The site on this DUF465 domain-containing protein from Pseudomonadota poses a mixed chemical problem. Its helices display leucines and tyrosines among arginines, glutamates and histidines, so a binder has to cover greasy surface without burying polar groups unpaired. Here the binder is a nanobody, and all structures and binding effects are predictions from modelled interfaces, not measurements.

Target: MSHTPFELSEEFPEYAPLIQKMNKGDAHFQRLTEAYHTLNRYVHRAESDIEPTSHQYLEEMKVRRSHLKDEILQMLKTGSEKPESDTPSSENPSIHSDF

Starting nanobody: QVQLVESGGGLVQPGGSLRLSCVASGFSPTIRSFSATGWFRQAPGKEREGLSRILGGRSGSTSYSDSVKGRFTISRDNAKNTVYLQMNSLKPEDTAVYYCARSLLWLGDSVKWDYWGQGTQVTVSS

Here is the predicted structure of the unmutated complex.
């Protein structure tokens, strides 16, 4: 089983239990972590030449990954100070488009 | 919290125009720059149809389905956290509930639309 580098549990080990808690209780947090994992997998595949991309585009995606990580960290810092349990109304199914 | 709200629907005669608005709240400006906002519609008994999308980043790249290209224009005002759909030359076939949706992370052709508004009714009838 292959290991994708830069997983959130490796980036924020002291927050690992809170990450699991917030993934269950905060739909926006869950979507941010899913977006981070999607982008991280994309970068890994591009770096491995499975999905070729330009160097400039790859660096752009790495910057976006860093910004997602910072957003997640900010939510973790806030959540460690005050618990949050309310869920926004976003139970909609995922719909893919071909644009 | 995090939500999308559509407005601007209503009843209009064939050949008329309407402008829909999609106001987004709860998204940081940084996350918006990675995102895409799209317009969809669903008529009774039909599947939801993608119409147009605009990227949140600096380029603001747009795309349109063939069914609306030339009649509908997507645009944005980032200062107001709003995306618009200008609909011209409306036809009875455009009658539907119109939804805006946002993809949190845009990476290319096929993406997950993570957030949806509740929809606004557009009726084109003589």
């Amino acid at each position: 089983m292959s290991h994708t580098p830069f997983e959130l549990s490796e980036e924020f080990p002291e927050y690992a239990p809170l990450i699991q808690k917030m993934n269950k209780g905060d739909a926006h947090f869950q979507r941010l972590t899913e977006a981070y994992h999607t982008l991280n997998r994309y970068v890994h595949r591009a770096e491995s030449d499975i999905e070729p991309t330009s160097h400039q585009y790859l660096e752009e995606m790495k910057v976006r990954r860093s910004h997602l990580k910072d957003e997640i960290l900010q939510m973790l810092k806030t959540g460690s100070e005050k618990p949050e349990s309310d869920t926004p109304s976003s139970e909609n199914p995922s719909i893919h488009s071909d644009f | 919290q995090v939500q999308l709200v559509e407005s601007g629907g209503g009843l209009v005669q064939p050949g008329g125009s309407l402008r829909l608005s999609c106001v987004a709240s709860g998204f940081s400006p940084t996350i918006r720059s990675f995102s895409a906002t799209g317009w969809f519609r669903q008529a009774p008994g039909k599947e939801r149809e993608g119409l147009s999308r605009i990227l949140g980043g600096r380029s603001g790249s747009t795309s349109y389905s063939d069914s609306v290209k030339g009649r509908f224009t997507i645009s944005r005002d980032n200062a107001k956290n709003t995306v618009y759909l200008q609909m011209n030359s409306l036809k009875p076939e455009d009658t539907a509930v119109y939804y805006c949706a946002r993809s949190l992370l845009w990476l290319g052709d096929s993406v997950k639309w993570d957030y949806w508004g509740q929809g606004t009714q557009v009726t084109v009838s003589s």

Numbering is sequential along each chain, not an antibody scheme. Initially, CDR1 lies against target H67, L68 and E71, while CDR3 covers the stretch from target R31 to Y42 and reaches the C-terminal tail. Each step mutates the reference, meaning the best design so far.

## Step 1: Three aromatics and an aspartate

The mutations are F to A at position 34, D to I at 109, W to Y at 113 and Y to T at 115. Computed binding goes down sharply, and no reliable pose emerges. Alanine probably cannot replace F34's packing against target R64, H67 and L68, though the changes facing target H28 and the tail may also contribute.

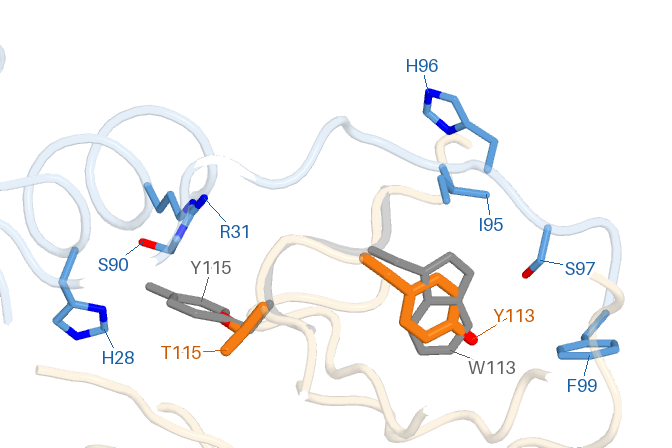
W to Y at 113 and Y to T at 115 on the earlier pose, with old side chains gray, new ones orange and target residues, including H28, R31 and I95, blue. Throughout, dashed lines are the polar contacts of just the one model drawn; only those that persist from model to model count as bonds in the text.

## Step 2: A proline in CDR3

With S to H at position 28, S to L at 110, K to P at 112 and Y to S at 115, predicted affinity is far lower. The binder cannot be placed confidently. The old residues hydrogen-bond to target E71 and H28 and pair with target E34; proline may also distort the loop.

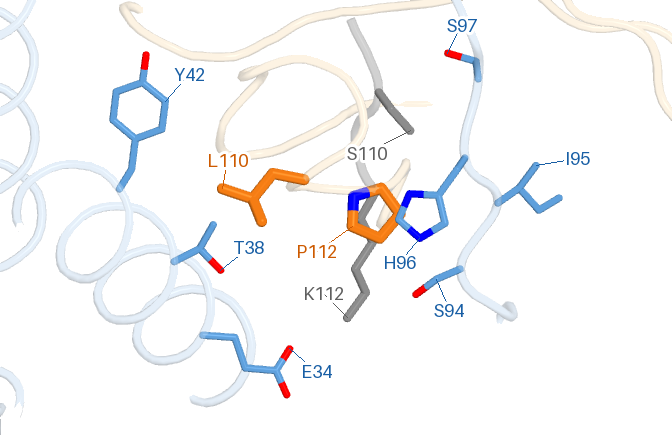
S to L at 110 and K to P at 112, overlaid on the earlier pose near target E34, S94 and H96.

## Step 3: Glutamine in CDR1

Combining F to Q at position 34, V to T at 111, D to A at 114 and Y to T at 115 scores far below the reference. There is no trustworthy pose, but as in step 1, the binder loses the rings that cover target L68 and R31, a plausible shared cause.

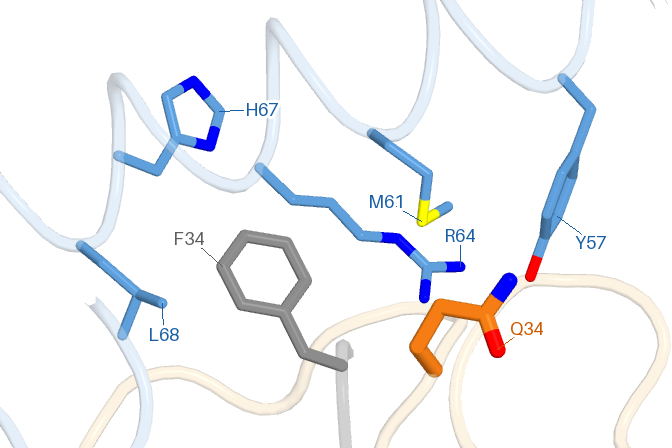
F to Q at 34 on the earlier pose, beside target R64, H67 and L68.

## Step 4: Reshaping the CDR3 tip

Next come T to A at position 30, W to S at 106, L to I at 107 and D to N at 109. Computed binding goes up, and all four carry forward. Isoleucine keeps leucine's contact with target Y42 and adds target L39, suggesting a better hydrophobic fit. Position 106 bonds to target R64 through its backbone, which serine preserves. No single mutation can be credited.

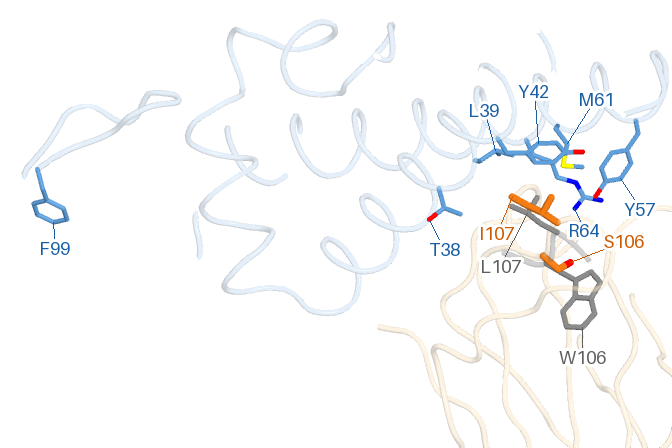
L to I at 107 and W to S at 106, with target L39, Y42 and R64.

## Step 5: Valine and arginine

F to V at position 34 plus Y to R at 115 is predicted to diminish binding. The pose changes: V34 meets target A35 and T38, while R115 forms a salt bridge with target E60. The original rings may therefore help set the binder's orientation.

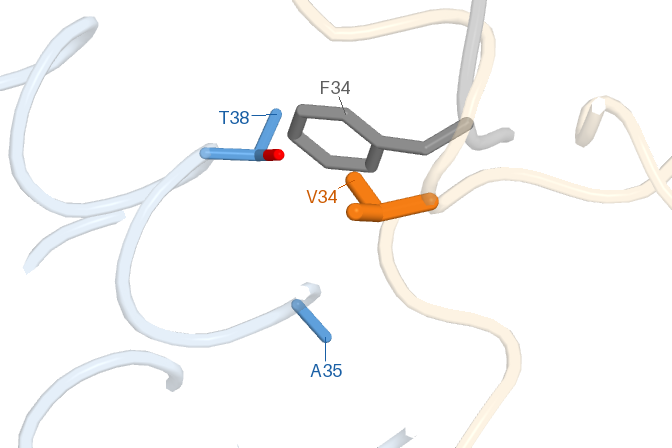
F to V at 34 in the new pose, beside target A35 and T38.

## Step 6: Moving a glycine

A variant with F to Y at position 34, L to G at 104, I to V at 107 and G to S at 108 is expected to be a much weaker binder. Its pose is uncertain. One likely cost is that glycine offers nothing to replace L104 against target R31, L32 and A35.

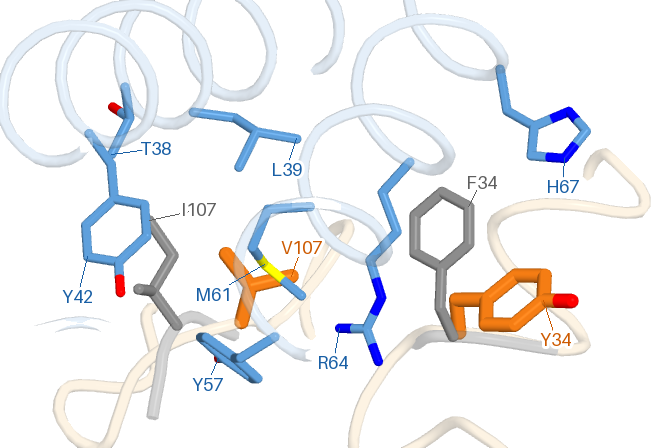
I to V at 107 and F to Y at 34 on the earlier pose, with target L39, Y42 and H67.

## Step 7: Tryptophan at the tip

After G to P at position 57 and I to W at 107, predicted affinity is lower. Tryptophan spreads over target T38, L39 and Y42, and binder R58 gains a salt bridge to target E60. However, binder G108 loses its backbone hydrogen bond to target Y57, perhaps because the loop shifts.

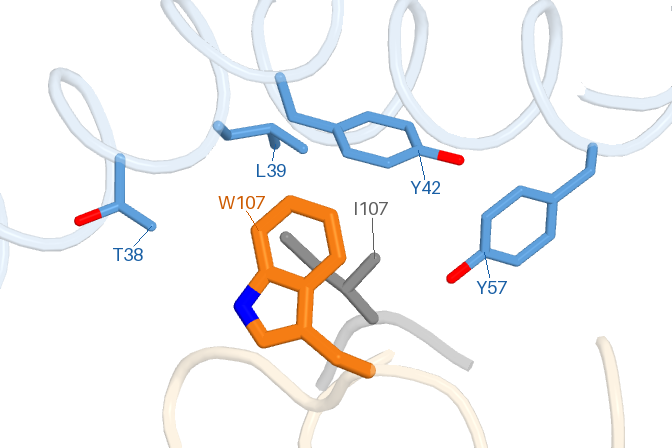
I to W at 107, with target T38, L39, Y42 and Y57.

## Step 8: Histidine and valine

Pairing S to H at position 28 with I to V at 107 sends computed binding steeply down, leaving no dependable pose. Histidine may fit poorly where serine bonds to target E71, and valine has less reach toward target L39.

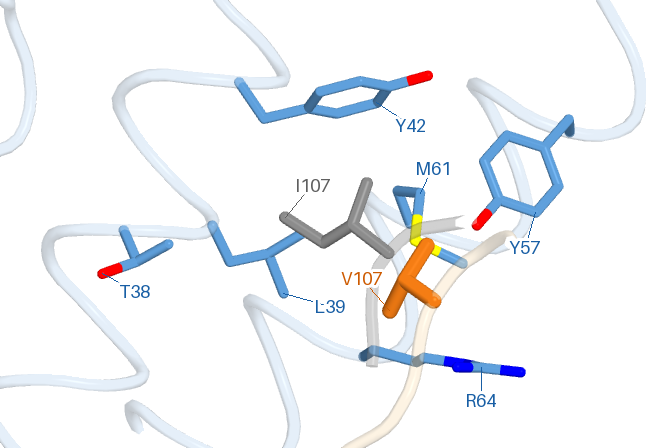
I to V at 107, overlaid on the earlier pose near target L39 and Y42.

## Step 9: Three reversions and an arginine

This step makes A to T at position 30, S to R at 106, I to L at 107 and N to D at 109, and scores below the reference. Leucine again touches target Y42 without L39. The backbone at 106 switches from target R64 to Y57, which loses its bond to binder G108.

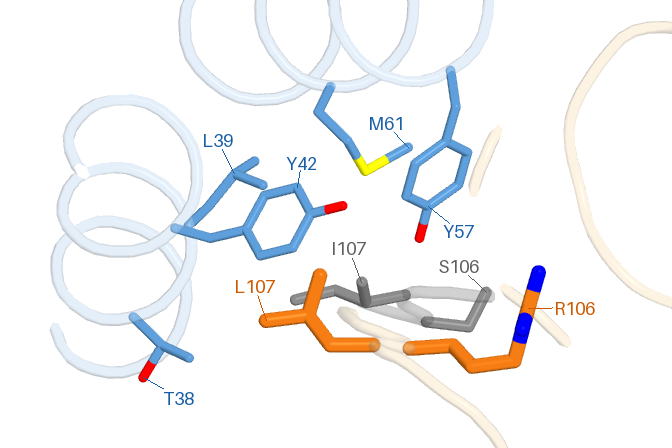
I to L at 107 and S to R at 106, with target L39, Y42 and Y57.

## Step 10: A single lysine

K to S at position 112 leaves predicted affinity about the same and is not kept. The salt bridge to target E34 disappears, so it seems to contribute little, as is common when water competes for both charges.

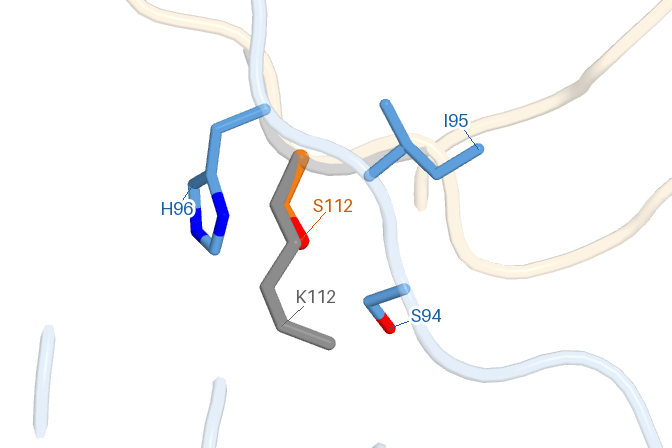
K to S at 112, near target S94, I95 and H96.

## Step 11: Arginine and phenylalanine

S to R at position 28 with I to F at 107 is expected to give a weaker binder. Arginine makes a salt bridge with target E71, but phenylalanine trades target L39 for M61, and binder G108 lets go of target Y57. Those losses may outweigh the new charge pair.

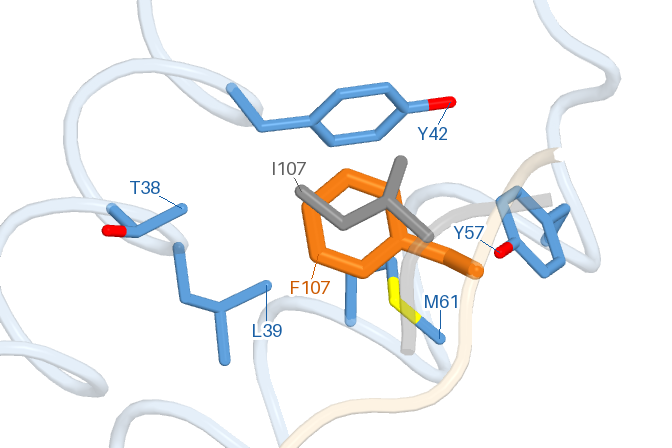
I to F at 107, among target L39, Y42, Y57 and M61.

## Step 12: Glycines in both loops

Predicted affinity is much lower with S to G at position 28, I to F at 31, I to L at 107 and N to G at 109. Binder residue 31 leaves target L68 for H28, while CDR3 loses the tip's contacts with target L39 and Y57. The glycines may also make the loops costlier to order.

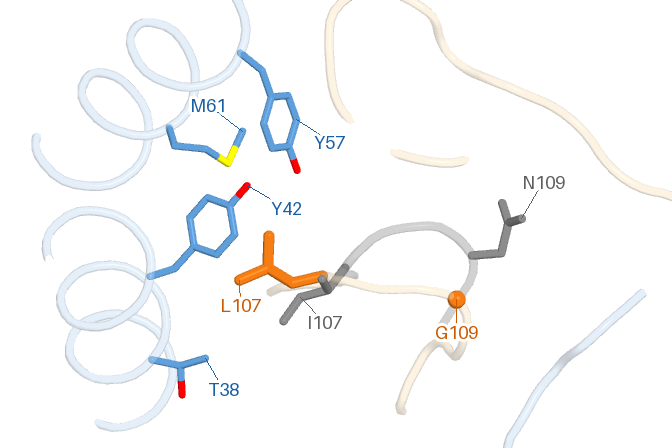
I to L at 107 and N to G at 109, near target Y42 and Y57.

## Step 13: Branching and bulk

The set I to L at position 31, G to F at 57, S to T at 106 and I to V at 107 scores below the reference. Even the conservative swaps alter contacts: L31 meets target L32 and E71 instead of L68, T106 only grazes target R64, and V107 misses target L39.

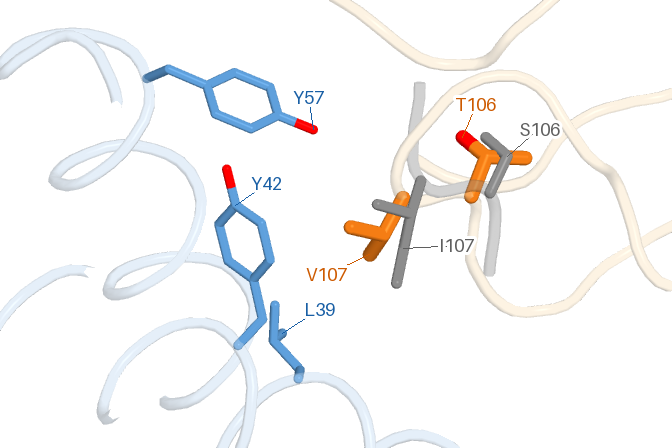
I to V at 107 and S to T at 106, with target L39, Y42 and Y57.

## Step 14: Two polar substitutions

I to K at position 31 and L to S at 105 are predicted to diminish binding greatly. No convincing pose remains. The originals cover target L68 and the A35, T38 and L39 patch respectively, largely nonpolar surfaces that would poorly compensate polar groups for shedding water.

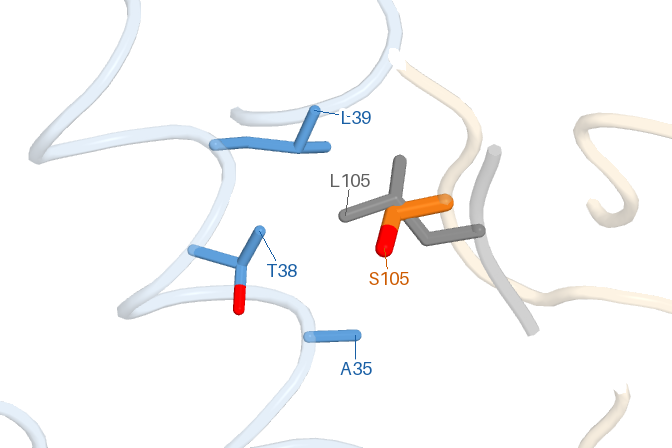
L to S at 105, with target A35, T38 and L39.

## Step 15: A longer acid

Computed binding is essentially unchanged by D to E at position 114, so aspartate stays. The backbone bond and packing with target R31 survive. Glutamate approaches the like-charged target E34, possibly offsetting new contacts elsewhere with target H28 and N92.

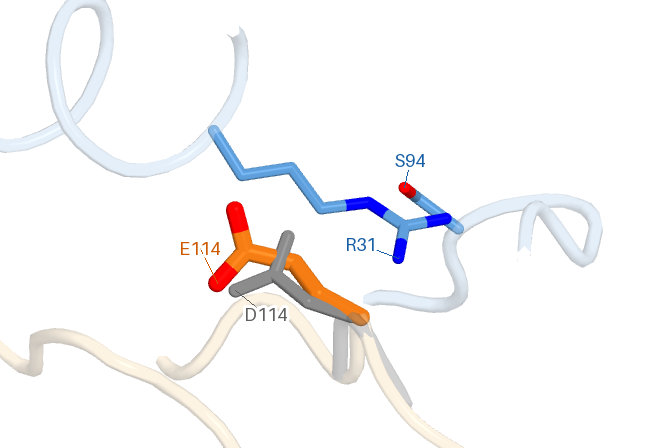
D to E at 114, beside target R31 and S94.

## Step 16: Arginine and tryptophan

P to R at position 29 with L to W at 105 is predicted to boost binding, and this becomes the reference. Tryptophan meets the same target A35, T38 and L39 as leucine, perhaps covering them more fully. Position 29 has no stable contact either way, but could matter through loop shape.

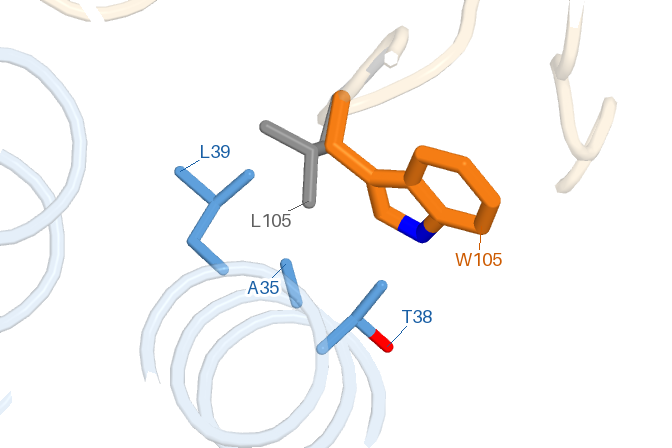
L to W at 105, against target A35, T38 and L39.

## Step 17: Tyrosine and asparagine

With W to Y at position 105 and Y to N at 115, the design scores far below the reference and has no reliable pose. Tyrosine is smaller than the indole it replaces, and asparagine is probably too short to reproduce Y115's hydrogen bond to target H28 and its contact with R31.

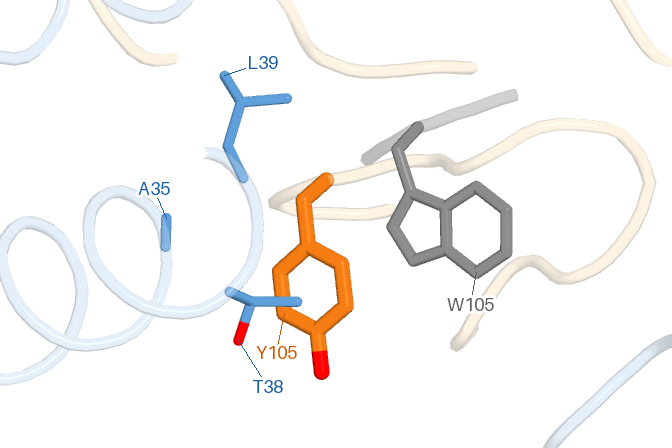
W to Y at 105, with target A35, T38 and L39.

## Step 18: The lysine revisited

K to S at position 112 is tried on the current reference; predicted affinity is now higher, and serine is kept. The salt bridge to target E34 goes again, and binder D114 stops resting against target R31, but binder S106 gains a side-chain hydrogen bond to target R64. That indirect adjustment may explain the difference from step 10.

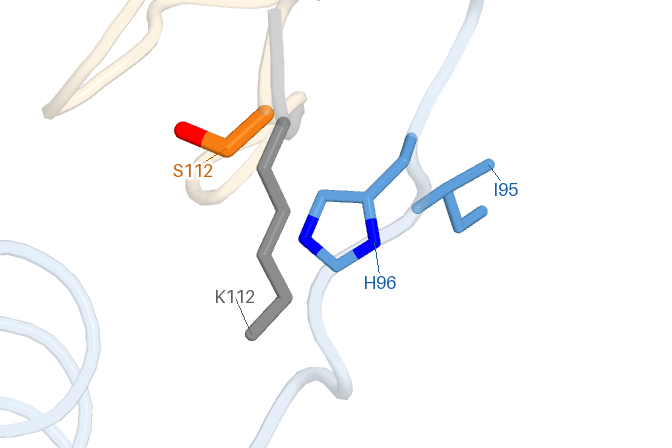
K to S at 112, near target I95 and H96.

## Step 19: Charges in CDR3

Computed binding goes far down with S to R at position 106, I to L at 107, N to D at 109 and S to K at 112. The pose is unresolved. Arginine replaces the serine that bonds to target R64 and may repel that residue, while leucine has previously failed to reach target L39.

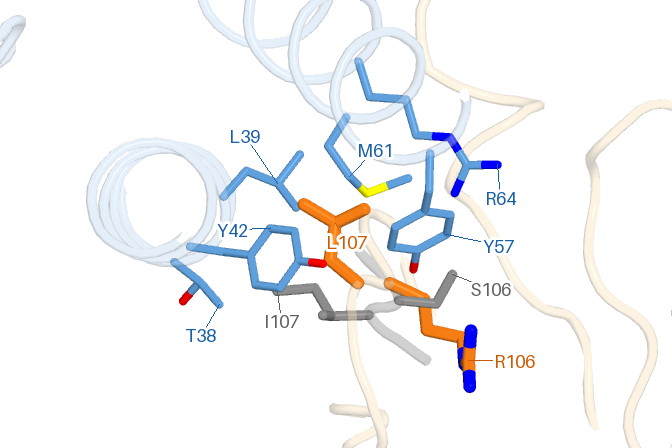
I to L at 107 and S to R at 106 on the earlier pose, with target L39, Y42 and R64.

## What this target wants

The best design comes from step 18 and scores far above the start. It carries R29, A30, W105, S106, I107, N109 and S112.

Final nanobody: QVQLVESGGGLVQPGGSLRLSCVASGFSRAIRSFSATGWFRQAPGKEREGLSRILGGRSGSTSYSDSVKGRFTISRDNAKNTVYLQMNSLKPEDTAVYYCARSLWSIGNSVSWDYWGQGTQVTVSS

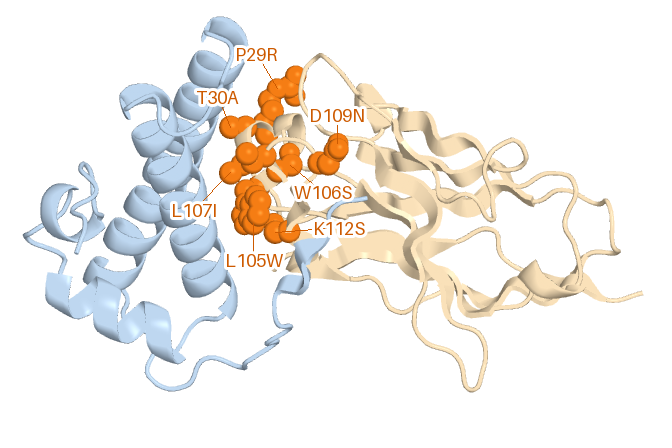
The final complex, with the target pale blue, the binder pale orange and side chains that differ from the start as orange spheres.

The predictions favor hydrophobic coverage from two loops. In CDR1, I31 and F34 cover target L68, with the ring also lying against R64 and H67. In CDR3, L104 meets target R31 and L32, a large nonpolar residue at 105 covers target A35, T38 and L39, and isoleucine at 107 spans target L39 and Y42.

Around that core, they favor small hydrogen-bonding residues: S28 to target E71, S106 to target R64 and the G108 backbone to target Y57. Binder Y115 supplies both a bond to target H28 and a ring against R31. A salt bridge from position 112 appears dispensable.

The models argue against removing the rings at 34 and 115, making 31 and 105 polar, replacing I107, or adding charge pairs at the expense of existing packing and backbone bonds. These warnings all come from combined mutations, so each position's individual share remains an inference.